Interviewer: The binder covers a mostly helical surface of a bacterial DUF309 domain-containing protein, where hydrophobic side chains lie among polar and charged ones.

The target sequence is: MTKNKTEEDYLLDGIDLFNSRKFYAAHDSWEYLWTEYPLKDSLFIQGLIQLSVAYFHITNLNLTGSKNLFNKSLPKLKKFPSSHRNINVEEIIILAEKSLNKVIDIDKVNQFDWSLVPQIKLKK

The starting binder is: MTEEEREELEKIKKVAEKILFDYSLAKAGGRIFTERDLEIIEAAMEILEWLKEQGIDSDEIMKELYQ

Predicted structure:
């Protein structure tokens, strides 16, 4: 029952899905947002999509895919201010870099530290 | 070019960009492209090049396919 969802609704739905560790679904919501709406900050949304796919690859036992997507996501997110779309982008970047460093340092997915996954928080 | 024509071309651009972005995600995840994949990628790239000639720029998504 989402026929009348707005641009912001797709952003927020993706955030809720990401925070629930539903990384594939989060990427779907944000990709729809990026595809269907004329965005001035499409690069930011692309960065979020790639971030979610990076964590999806960890859950899918694909450390190489995870590394690749972190390396595509982080440069995009770093082009934006520490607060963008009311999101704490700086915190996301810090934890994503720690996540990437852990992915690089381990041989098996079960060694990954899931506390390194950011919770995307809206600023007050 | 009319405003209506530009709007239609922008929609075509978004479709081509989505195709290439999805292939970029798949390549990063380890997908080995088939002949069909390469044909689709090439067609989408040709559309974006033609649109650039019409003054409609695209995102830099194509660079990600070459990594």
């Amino acid at each position: 029952m989402t026929k009348n969802k707005t641009e912001e609704d797709y952003l927020l739905d993706g955030i809720d899905l990401f925070n629930s560790r539903k990384f594939y679904a989060a990427h779907d919501s944000w990709e729809y947002l990026w595809t269907e709406y004329p965005l001035k900050d499409s690069l930011f949304i692309q960065g979020l999509i790639q971030l979610s796919v990076a964590y999806f690859h960890i859950t899918n036992l694909n450390l190489t895919g995870s590394k690749n997507l972190f390396n595509k996501s982080l440069p995009k997110l770093k082009k934006f201010p520490s607060s963008h779309r009311n999101i704490n982008v700086e915190e996301i970047i810090i934890l994503a870099e720690k996540s990437l460093n852990k992915v690089i340092d381990i041989d098996k997915v079960n060694q990954f530290d899931w506390s390194l996954v950011p919770q995307i928080k809206l600023k007050k | 070019m009319t405003e209506e024509e530009r709007e239609e071309l922008e929609k075509i651009k978004k479709v081509a960009e989505k195709i290439l972005f999805d292939y970029s995600l798949a390549k990063a995840g380890g997908r080995i492209f088939t002949e069909r994949d390469l044909e689709i990628i090439e067609a989408a790239m040709e559309i974006l090049e033609w649109l650039k000639e019409q003054g409609i720029d695209s995102d830099e998504i194509m660079k990600e396919l070459y990594q």

How does it sit there?

Designer: Its first helix runs across the surface, with its third helix alongside. All structures and outcomes here come from a structural model, so they are plausible predictions that no measurement has verified.

Interviewer: The backbone of binder Gly29, in the first helix, hydrogen-bonds to target Asn62. Is binding impaired by p.Gly29Leu?

Designer: Yes, severely, in the prediction. The model finds no reliable placement for the binder. Probably a leucine side chain has no room here, or the backbone needs a shape that glycine adopts more easily.

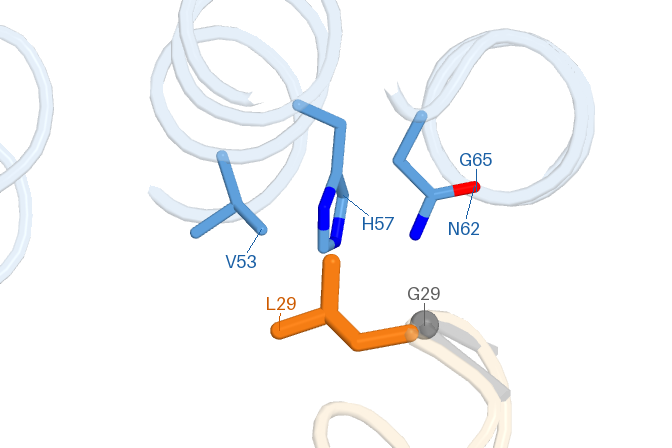
The variant with p.Gly29Leu is overlaid on the earlier pose near target Val53, His57, Asn62 and Gly65, with old side chains gray, new ones orange and target residues blue. These views use one predicted model apiece and draw its polar contacts as dashes; the discussion ignores those that don't recur across predictions.

Interviewer: Binder Val15, in the same helix, has no lasting target contact. How does p.Val15Ala look for binding?

Designer: Promising: predicted binding improves, making this the best design so far. Ala15 also stays clear of the target, but binder Ala28 now meets target Lys72. Alanine favors helices more than valine does, which may help indirectly.

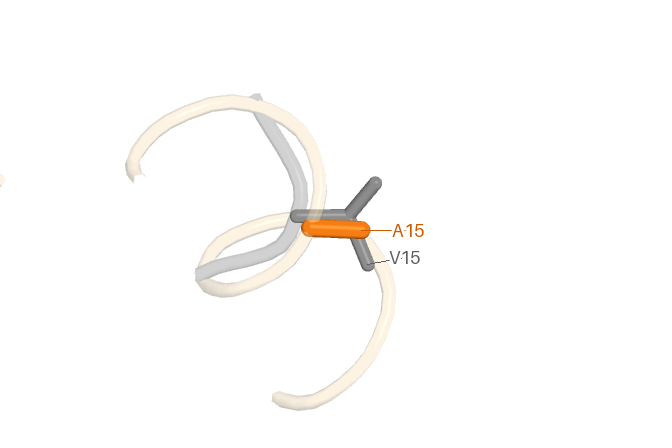
The mutation p.Val15Ala is shown, with no target residue close enough to draw.

Interviewer: Binder Lys18 forms a salt bridge with target Glu31 and rests against Thr35, while the binder's terminal Gln67 grazes target Lys72. Which way does binding move with p.Lys18Arg and p.Gln67Val?

Designer: Downward: computed binding deteriorates, so neither is kept. Arg18 preserves the salt bridge and the Thr35 contact, but binder Val67 and Ala28 both lack contact with target Lys72. That loss may matter, though the two mutations cannot be judged separately.

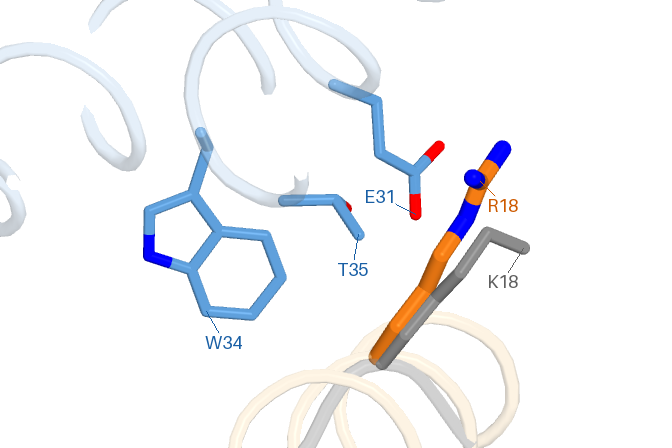
The mutation p.Lys18Arg is shown beside target Glu31, Trp34 and Thr35.

Interviewer: Binder Ala28 lies against target Leu69 and Lys72, with a backbone hydrogen bond to Asn68. Binder Phe33, in a loop, and Leu65, in the third helix, make no steady target contact. Are p.Ala28Asp, p.Phe33Leu and p.Leu65Ile likely to reinforce the interaction?

Designer: Yes, it is predicted to be reinforced, and all three carry forward. Asp28 keeps alanine's contacts, nestles against target Asn68 and forms a salt bridge with Lys72, while binder Glu64 loses its bridge to that lysine. The other two remain off the interface. The new charge pairing is a plausible cause, but it is not isolated.

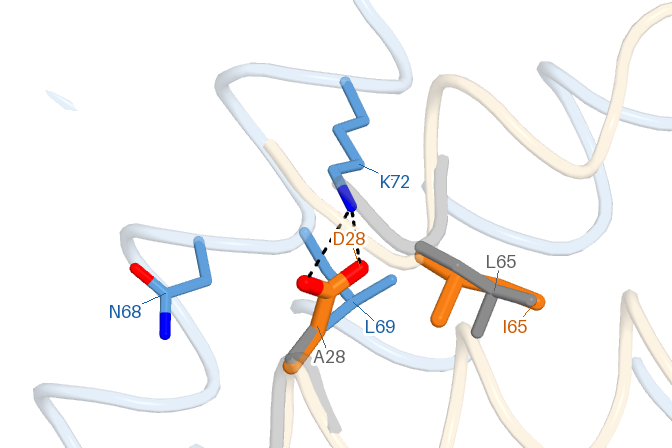
The mutations p.Ala28Asp and p.Leu65Ile are shown with target Asn68, Leu69 and Lys72.

Interviewer: Binder Glu64, in the third helix, hydrogen-bonds to target Gln50, pairs with Lys76, and meets Lys72 through close contact and a backbone hydrogen bond. Binder Gly29 still bonds to target Asn62. Is binding impaired by p.Gly29Leu with p.Glu64Thr?

Designer: Yes, the model ranks it far lower and cannot place the binder with confidence. Leu29 had that effect alone, so this reveals little about threonine, although it lacks glutamate's charge and reach.

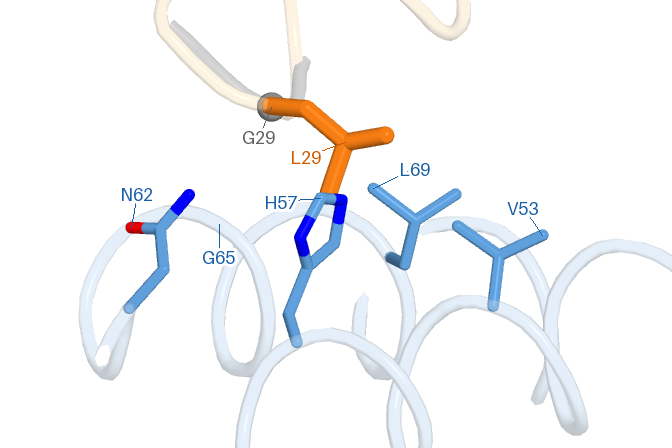
The variant with p.Gly29Leu is overlaid on the earlier pose near target Val53, His57, Asn62, Gly65 and Leu69.

Interviewer: In the first helix, binder Lys14 hydrogen-bonds to the backbone of target Trp34 and touches Thr35. Binder Phe21 sits against target Trp34, Gln46, Ile49 and Gln50, and binder Asp22 is near the like-charged target Glu31. How do p.Lys14Thr, p.Phe21His and p.Asp22Ser look?

Designer: Very poor; predicted binding deteriorates sharply, with no dependable pose. Serine should ease the repulsion, but histidine is more polar than phenylalanine and threonine is much shorter than lysine. Any of the three could contribute.

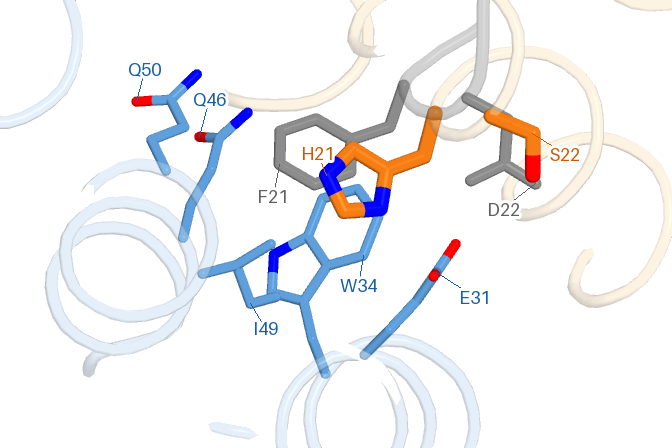
The mutations p.Phe21His and p.Asp22Ser are shown with target Glu31, Trp34, Gln46, Ile49 and Gln50.

Interviewer: Binder Phe21 occupies that patch by target Trp34, and binder Asp28 pairs with target Lys72. What direction does binding take with p.Phe21Trp and p.Asp28Gln?

Designer: Steeply downward in the model, which settles on no convincing arrangement. Tryptophan may be too large for the patch, and glutamine cannot form the salt bridge.

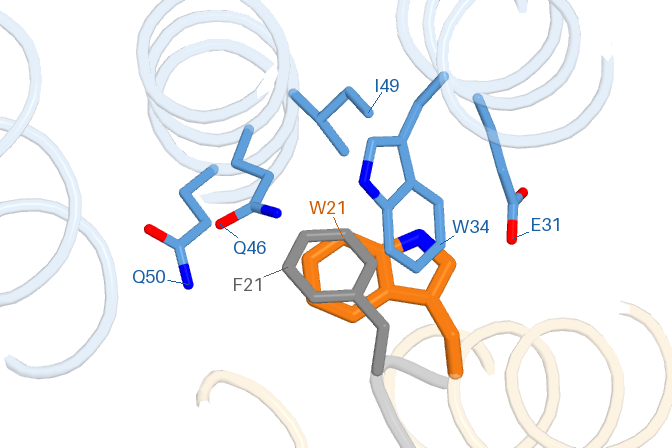
The mutation p.Phe21Trp is shown among target Glu31, Trp34, Gln46, Ile49 and Gln50.

Interviewer: Binder Arg36, in the second helix, has no persistent target contact. Is p.Arg36Glu likely to reinforce the interaction?

Designer: No, it is predicted to be badly undermined. Glu36 is also off the interface, yet contacts shift. Binder Ile61 trades target Trp34 for Gln46 and Lys76, binder Phe21 leaves target Gln46, and binder Glu64 loses its backbone bond to target Lys72. Reversing a charge in an already acidic binder may disturb how its helices sit.

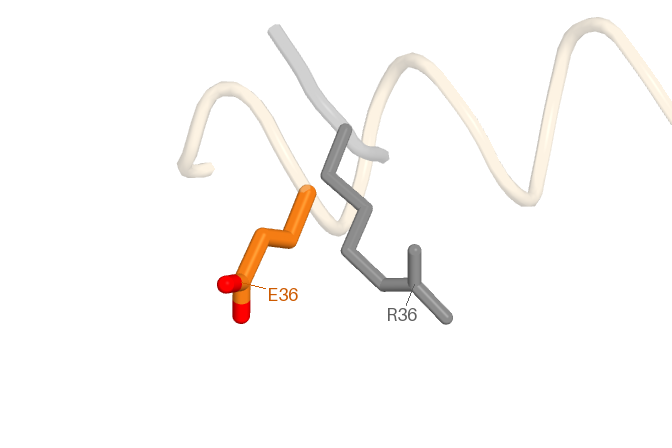
The mutation p.Arg36Glu is shown, with no target residue within drawing range.

Interviewer: Binder Asp59, in the loop before the third helix, hydrogen-bonds to target Trp34, Ser42 and Gln46. Binder Gln67 brushes target Lys72. Is binding impaired by p.Asp59Ser and p.Gln67Trp?

Designer: Yes, greatly, by the model's estimate. Neither new residue holds a target contact. Binder Ile61 meets target Gln46 as binder Phe21 leaves it, and binder Asp28 and Glu64 loosen their hold on target Asn68 and Lys72, respectively. Serine probably cannot replace the carboxylate's hydrogen bonds.

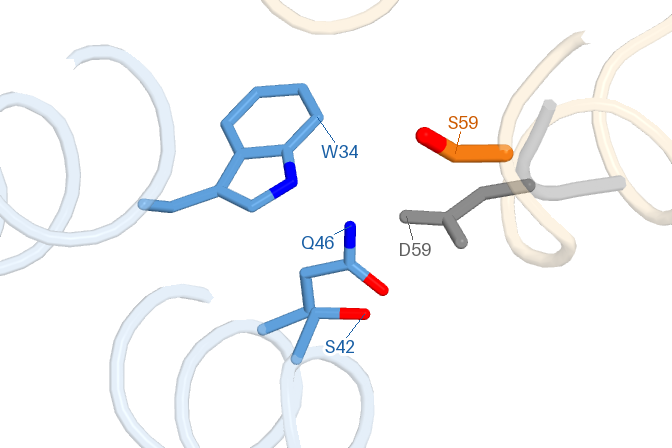
The mutation p.Asp59Ser is shown near target Trp34, Ser42 and Gln46.

Interviewer: With binder Asp59 making those same bonds, how does p.Asp59Leu alone look?

Designer: Very poor; modelled binding falls a long way. Leu59 makes no stable target contact. It is roughly aspartate's shape but its side chain cannot accept hydrogen bonds, which suggests that this site needs the carboxylate's chemistry.

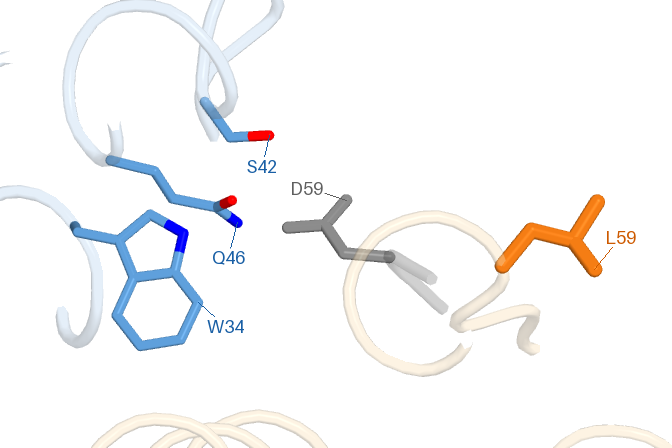
The mutation p.Asp59Leu is shown near target Trp34, Ser42 and Gln46.

Interviewer: Binder Phe21, Asp28 and Gly29 engage the target around Trp34, Lys72 and Asn62, respectively. Which way does binding go with p.Phe21Ser, p.Asp28Ser and p.Gly29Glu?

Designer: Far downward in the prediction, and the pose becomes uncertain. An aromatic ring and a salt bridge go at once, and a side chain appears where space seems tight, so no single cause stands out.

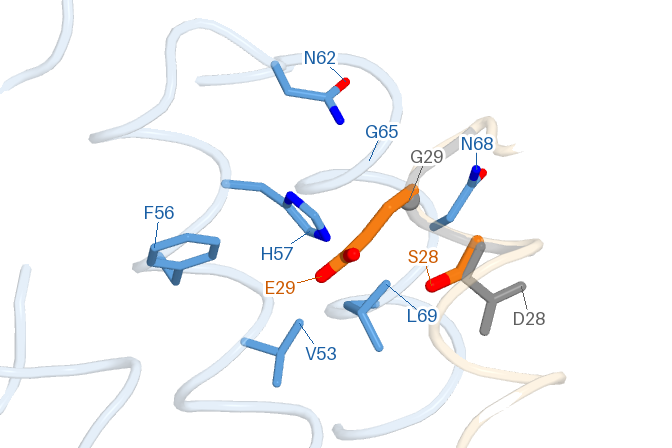
The variant with p.Asp28Ser and p.Gly29Glu is overlaid on the earlier pose near target Val53, Phe56, His57, Asn62, Gly65, Asn68 and Leu69.

Interviewer: Binder Lys14 bonds to the backbone of target Trp34, and binder Asp28 bridges to target Lys72. Would p.Lys14Phe and p.Asp28Thr reinforce the interaction?

Designer: No, the model expects it to be heavily undermined and gives no trustworthy pose. Phenylalanine has no side-chain hydrogen-bond donor, while threonine is uncharged and its branching suits helices poorly. Either could be responsible.

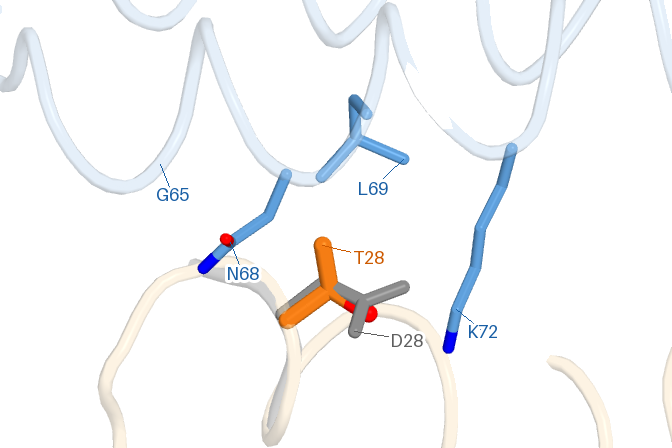
The variant with p.Asp28Thr is overlaid on the earlier pose near target Gly65, Asn68, Leu69 and Lys72.

Interviewer: Binder Ile61, in the third helix, leans on target Trp34, while binder Asp28 and Gln67 both reach target Lys72. Is binding impaired by p.Asp28Ile, p.Ile61Val and p.Gln67Trp?

Designer: Yes, predicted binding is much worse, and the binder's position is unresolved. Isoleucine offers target Lys72 no charge, and valine may cover Trp34 less well. The tryptophan's share is unknown.

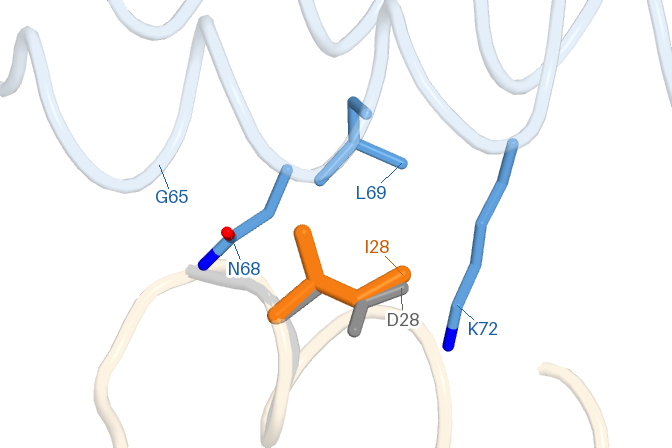
The variant with p.Asp28Ile is overlaid on the earlier pose near target Gly65, Asn68, Leu69 and Lys72.

Interviewer: Binder Leu25, in the first helix, lightly touches target His27, Glu31, Ile49, Gln50, Val53 and Leu69. How does p.Leu25Asn look?

Designer: Very poor; computed binding drops markedly. Asn25 hydrogen-bonds to target Gln50 and contacts Leu69, and binder Lys18 presses closer to target Glu31. However, binder Asp28 and Glu64 each lose a contact with target Lys72, and binder Asp59 loses its bond to target Gln46. Leucine probably fills a largely hydrophobic space, and a new hydrogen bond does not make up for that.

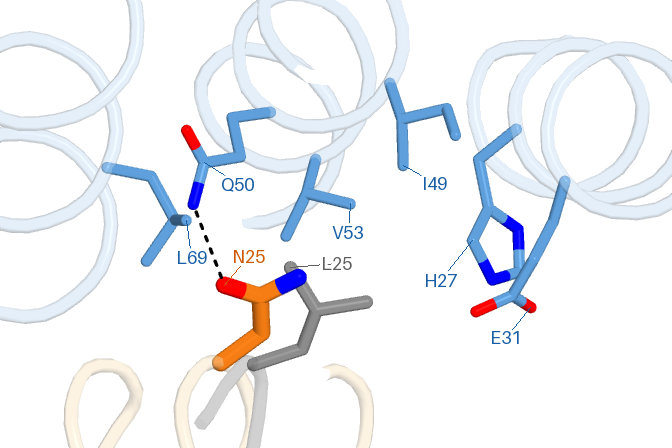
The mutation p.Leu25Asn is shown among target His27, Glu31, Ile49, Gln50, Val53 and Leu69.

Interviewer: Neither binder Arg31, in a loop, nor binder Met62, in the third helix, touches the target steadily. What direction does binding take with p.Arg31Lys and p.Met62Glu?

Designer: Upward: predicted binding improves, and this becomes the best design so far. Both new residues stay off the target, and binder Asp59 even loses its bond to target Trp34. The contacts do not explain the gain.

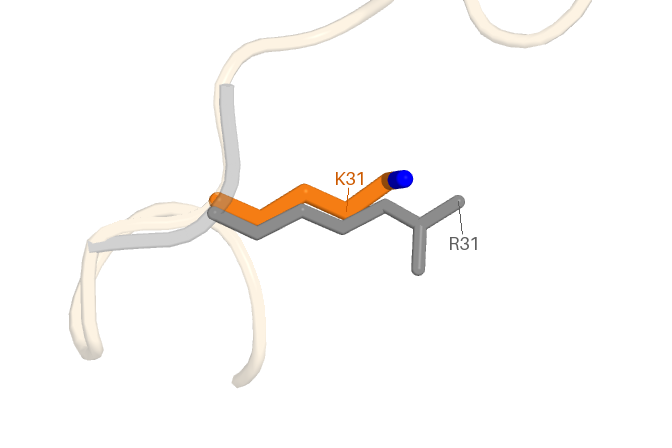
The mutation p.Arg31Lys is shown, with no target residue near enough to include.

Interviewer: Binder Lys14 still bonds to target Trp34, and binder Asp28 pairs with target Lys72. Are p.Lys14Met and p.Asp28Met likely to reinforce the interaction?

Designer: No, it is expected to weaken greatly, and no clear pose emerges. Methionine has length and flexibility, but it replaces neither lysine's amine nor aspartate's charge, so both polar links are presumably lost.

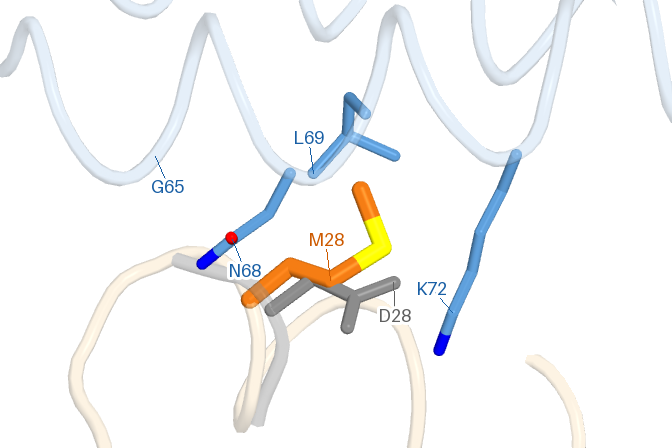
The variant with p.Asp28Met is overlaid on the earlier pose near target Gly65, Asn68, Leu69 and Lys72.

Interviewer: Binder Asp28 meets target Asn68, Leu69 and Lys72, and binder Ile61 rests on target Trp34. Is binding impaired by p.Asp28Glu and p.Ile61Leu?

Designer: Yes, it is predicted to be impaired, though less drastically. Leu61 still reaches target Trp34. Glu28 keeps the same neighbors and backbone bond but loses the salt bridge, and binder Glu64 no longer lies against target Lys72. Glutamate's extra length may misplace the charge, though leucine could also contribute.

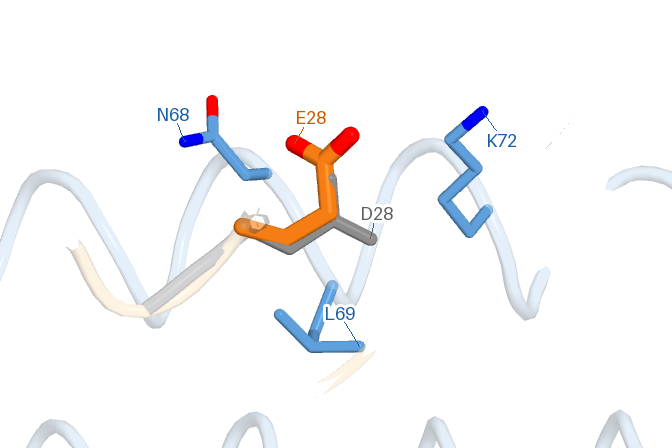
The mutation p.Asp28Glu is shown beside target Asn68, Leu69 and Lys72.

Interviewer: Binder Lys14 and Phe21 both contact target Trp34, and binder Asp28 bridges to target Lys72. How do p.Lys14Arg, p.Phe21Ile and p.Asp28Lys look?

Designer: Very poor; modelled binding deteriorates sharply. The binder adopts a different pose in which none of the three holds a target contact. In the earlier pose, Lys28 would face the like-charged target Lys72, and Ile21 would lack the flat ring. Both may encourage the move.

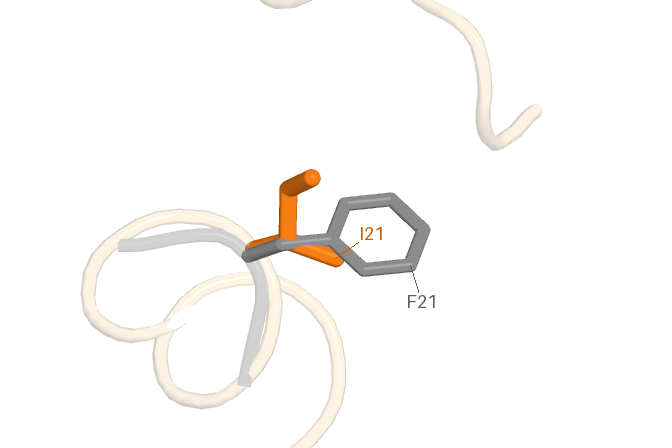
For p.Phe21Ile, the earlier binder is overlaid on the new pose, with no target residue close enough to draw.

Interviewer: Binder Phe21 spans target Trp34, Gln46, Ile49 and Gln50, binder Asp28 pairs with target Lys72, and binder Glu42, in the second helix, has no steady target contact. Which way does binding move with p.Phe21Leu, p.Asp28Ala and p.Glu42Arg?

Designer: Strongly downward in the prediction. Leu21 touches target Glu31 and Trp34 but leaves the rest of the patch. Ala28 keeps the backbone bond without the salt bridge, and Arg42 stays off the interface. Earlier designs accommodated Ala28, so I suspect the lost ring, without being able to isolate it.

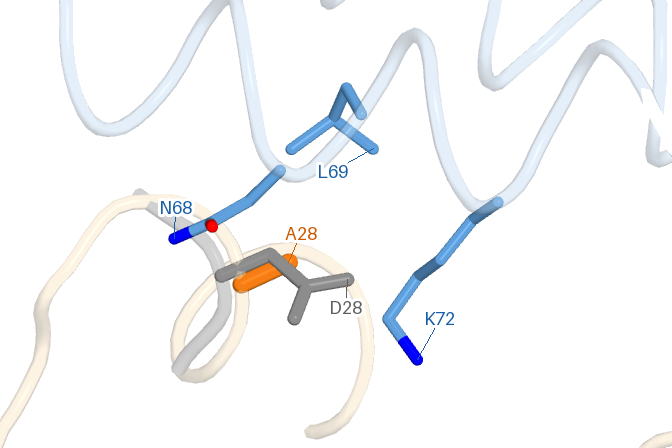
The mutation p.Asp28Ala is shown beside target Asn68, Leu69 and Lys72.

Interviewer: Which design is best overall?

Designer: The one carrying p.Val15Ala, p.Ala28Asp, p.Arg31Lys, p.Phe33Leu, p.Met62Glu and p.Leu65Ile. Its predicted binding is far better than the starting binder's, and the model is confident of its interface.

Its sequence is: MTEEEREELEKIKKAAEKILFDYSLAKDGGKILTERDLEIIEAAMEILEWLKEQGIDSDEIEKEIYQ

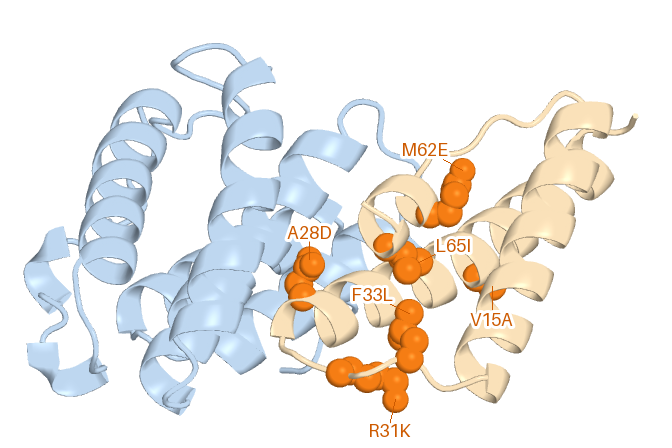
The whole final complex shows the target in pale blue, the binder in pale orange and the side chains that differ from the start as orange spheres.

Interviewer: What does this target want from a binder?

Designer: The predictions favor a hydrophobic center, with binder Phe21 against target Trp34 and Ile49, binder Leu25 filling the adjacent space, and binder Ile61 on target Trp34. Around it, they favor acidic binder residues: Asp28 for target Lys72, Asp59 for target Ser42 and Gln46, and Glu64 for target Gln50 and Lys76. Binder Lys14 reaches the backbone of target Trp34, binder Lys18 pairs with target Glu31, and binder Gly29 fits beside target Asn62.

The clearest predicted penalties, each from a single mutation, come from leucine at binder position 29 or 59, asparagine at 25 and charge reversal at 36. The case for Phe21, Asp28, Ile61, Glu64 and the two lysines rests on their contacts and on combined mutations, so it is less certain. Positions away from the interface also deserve care, since they move predicted binding in both directions.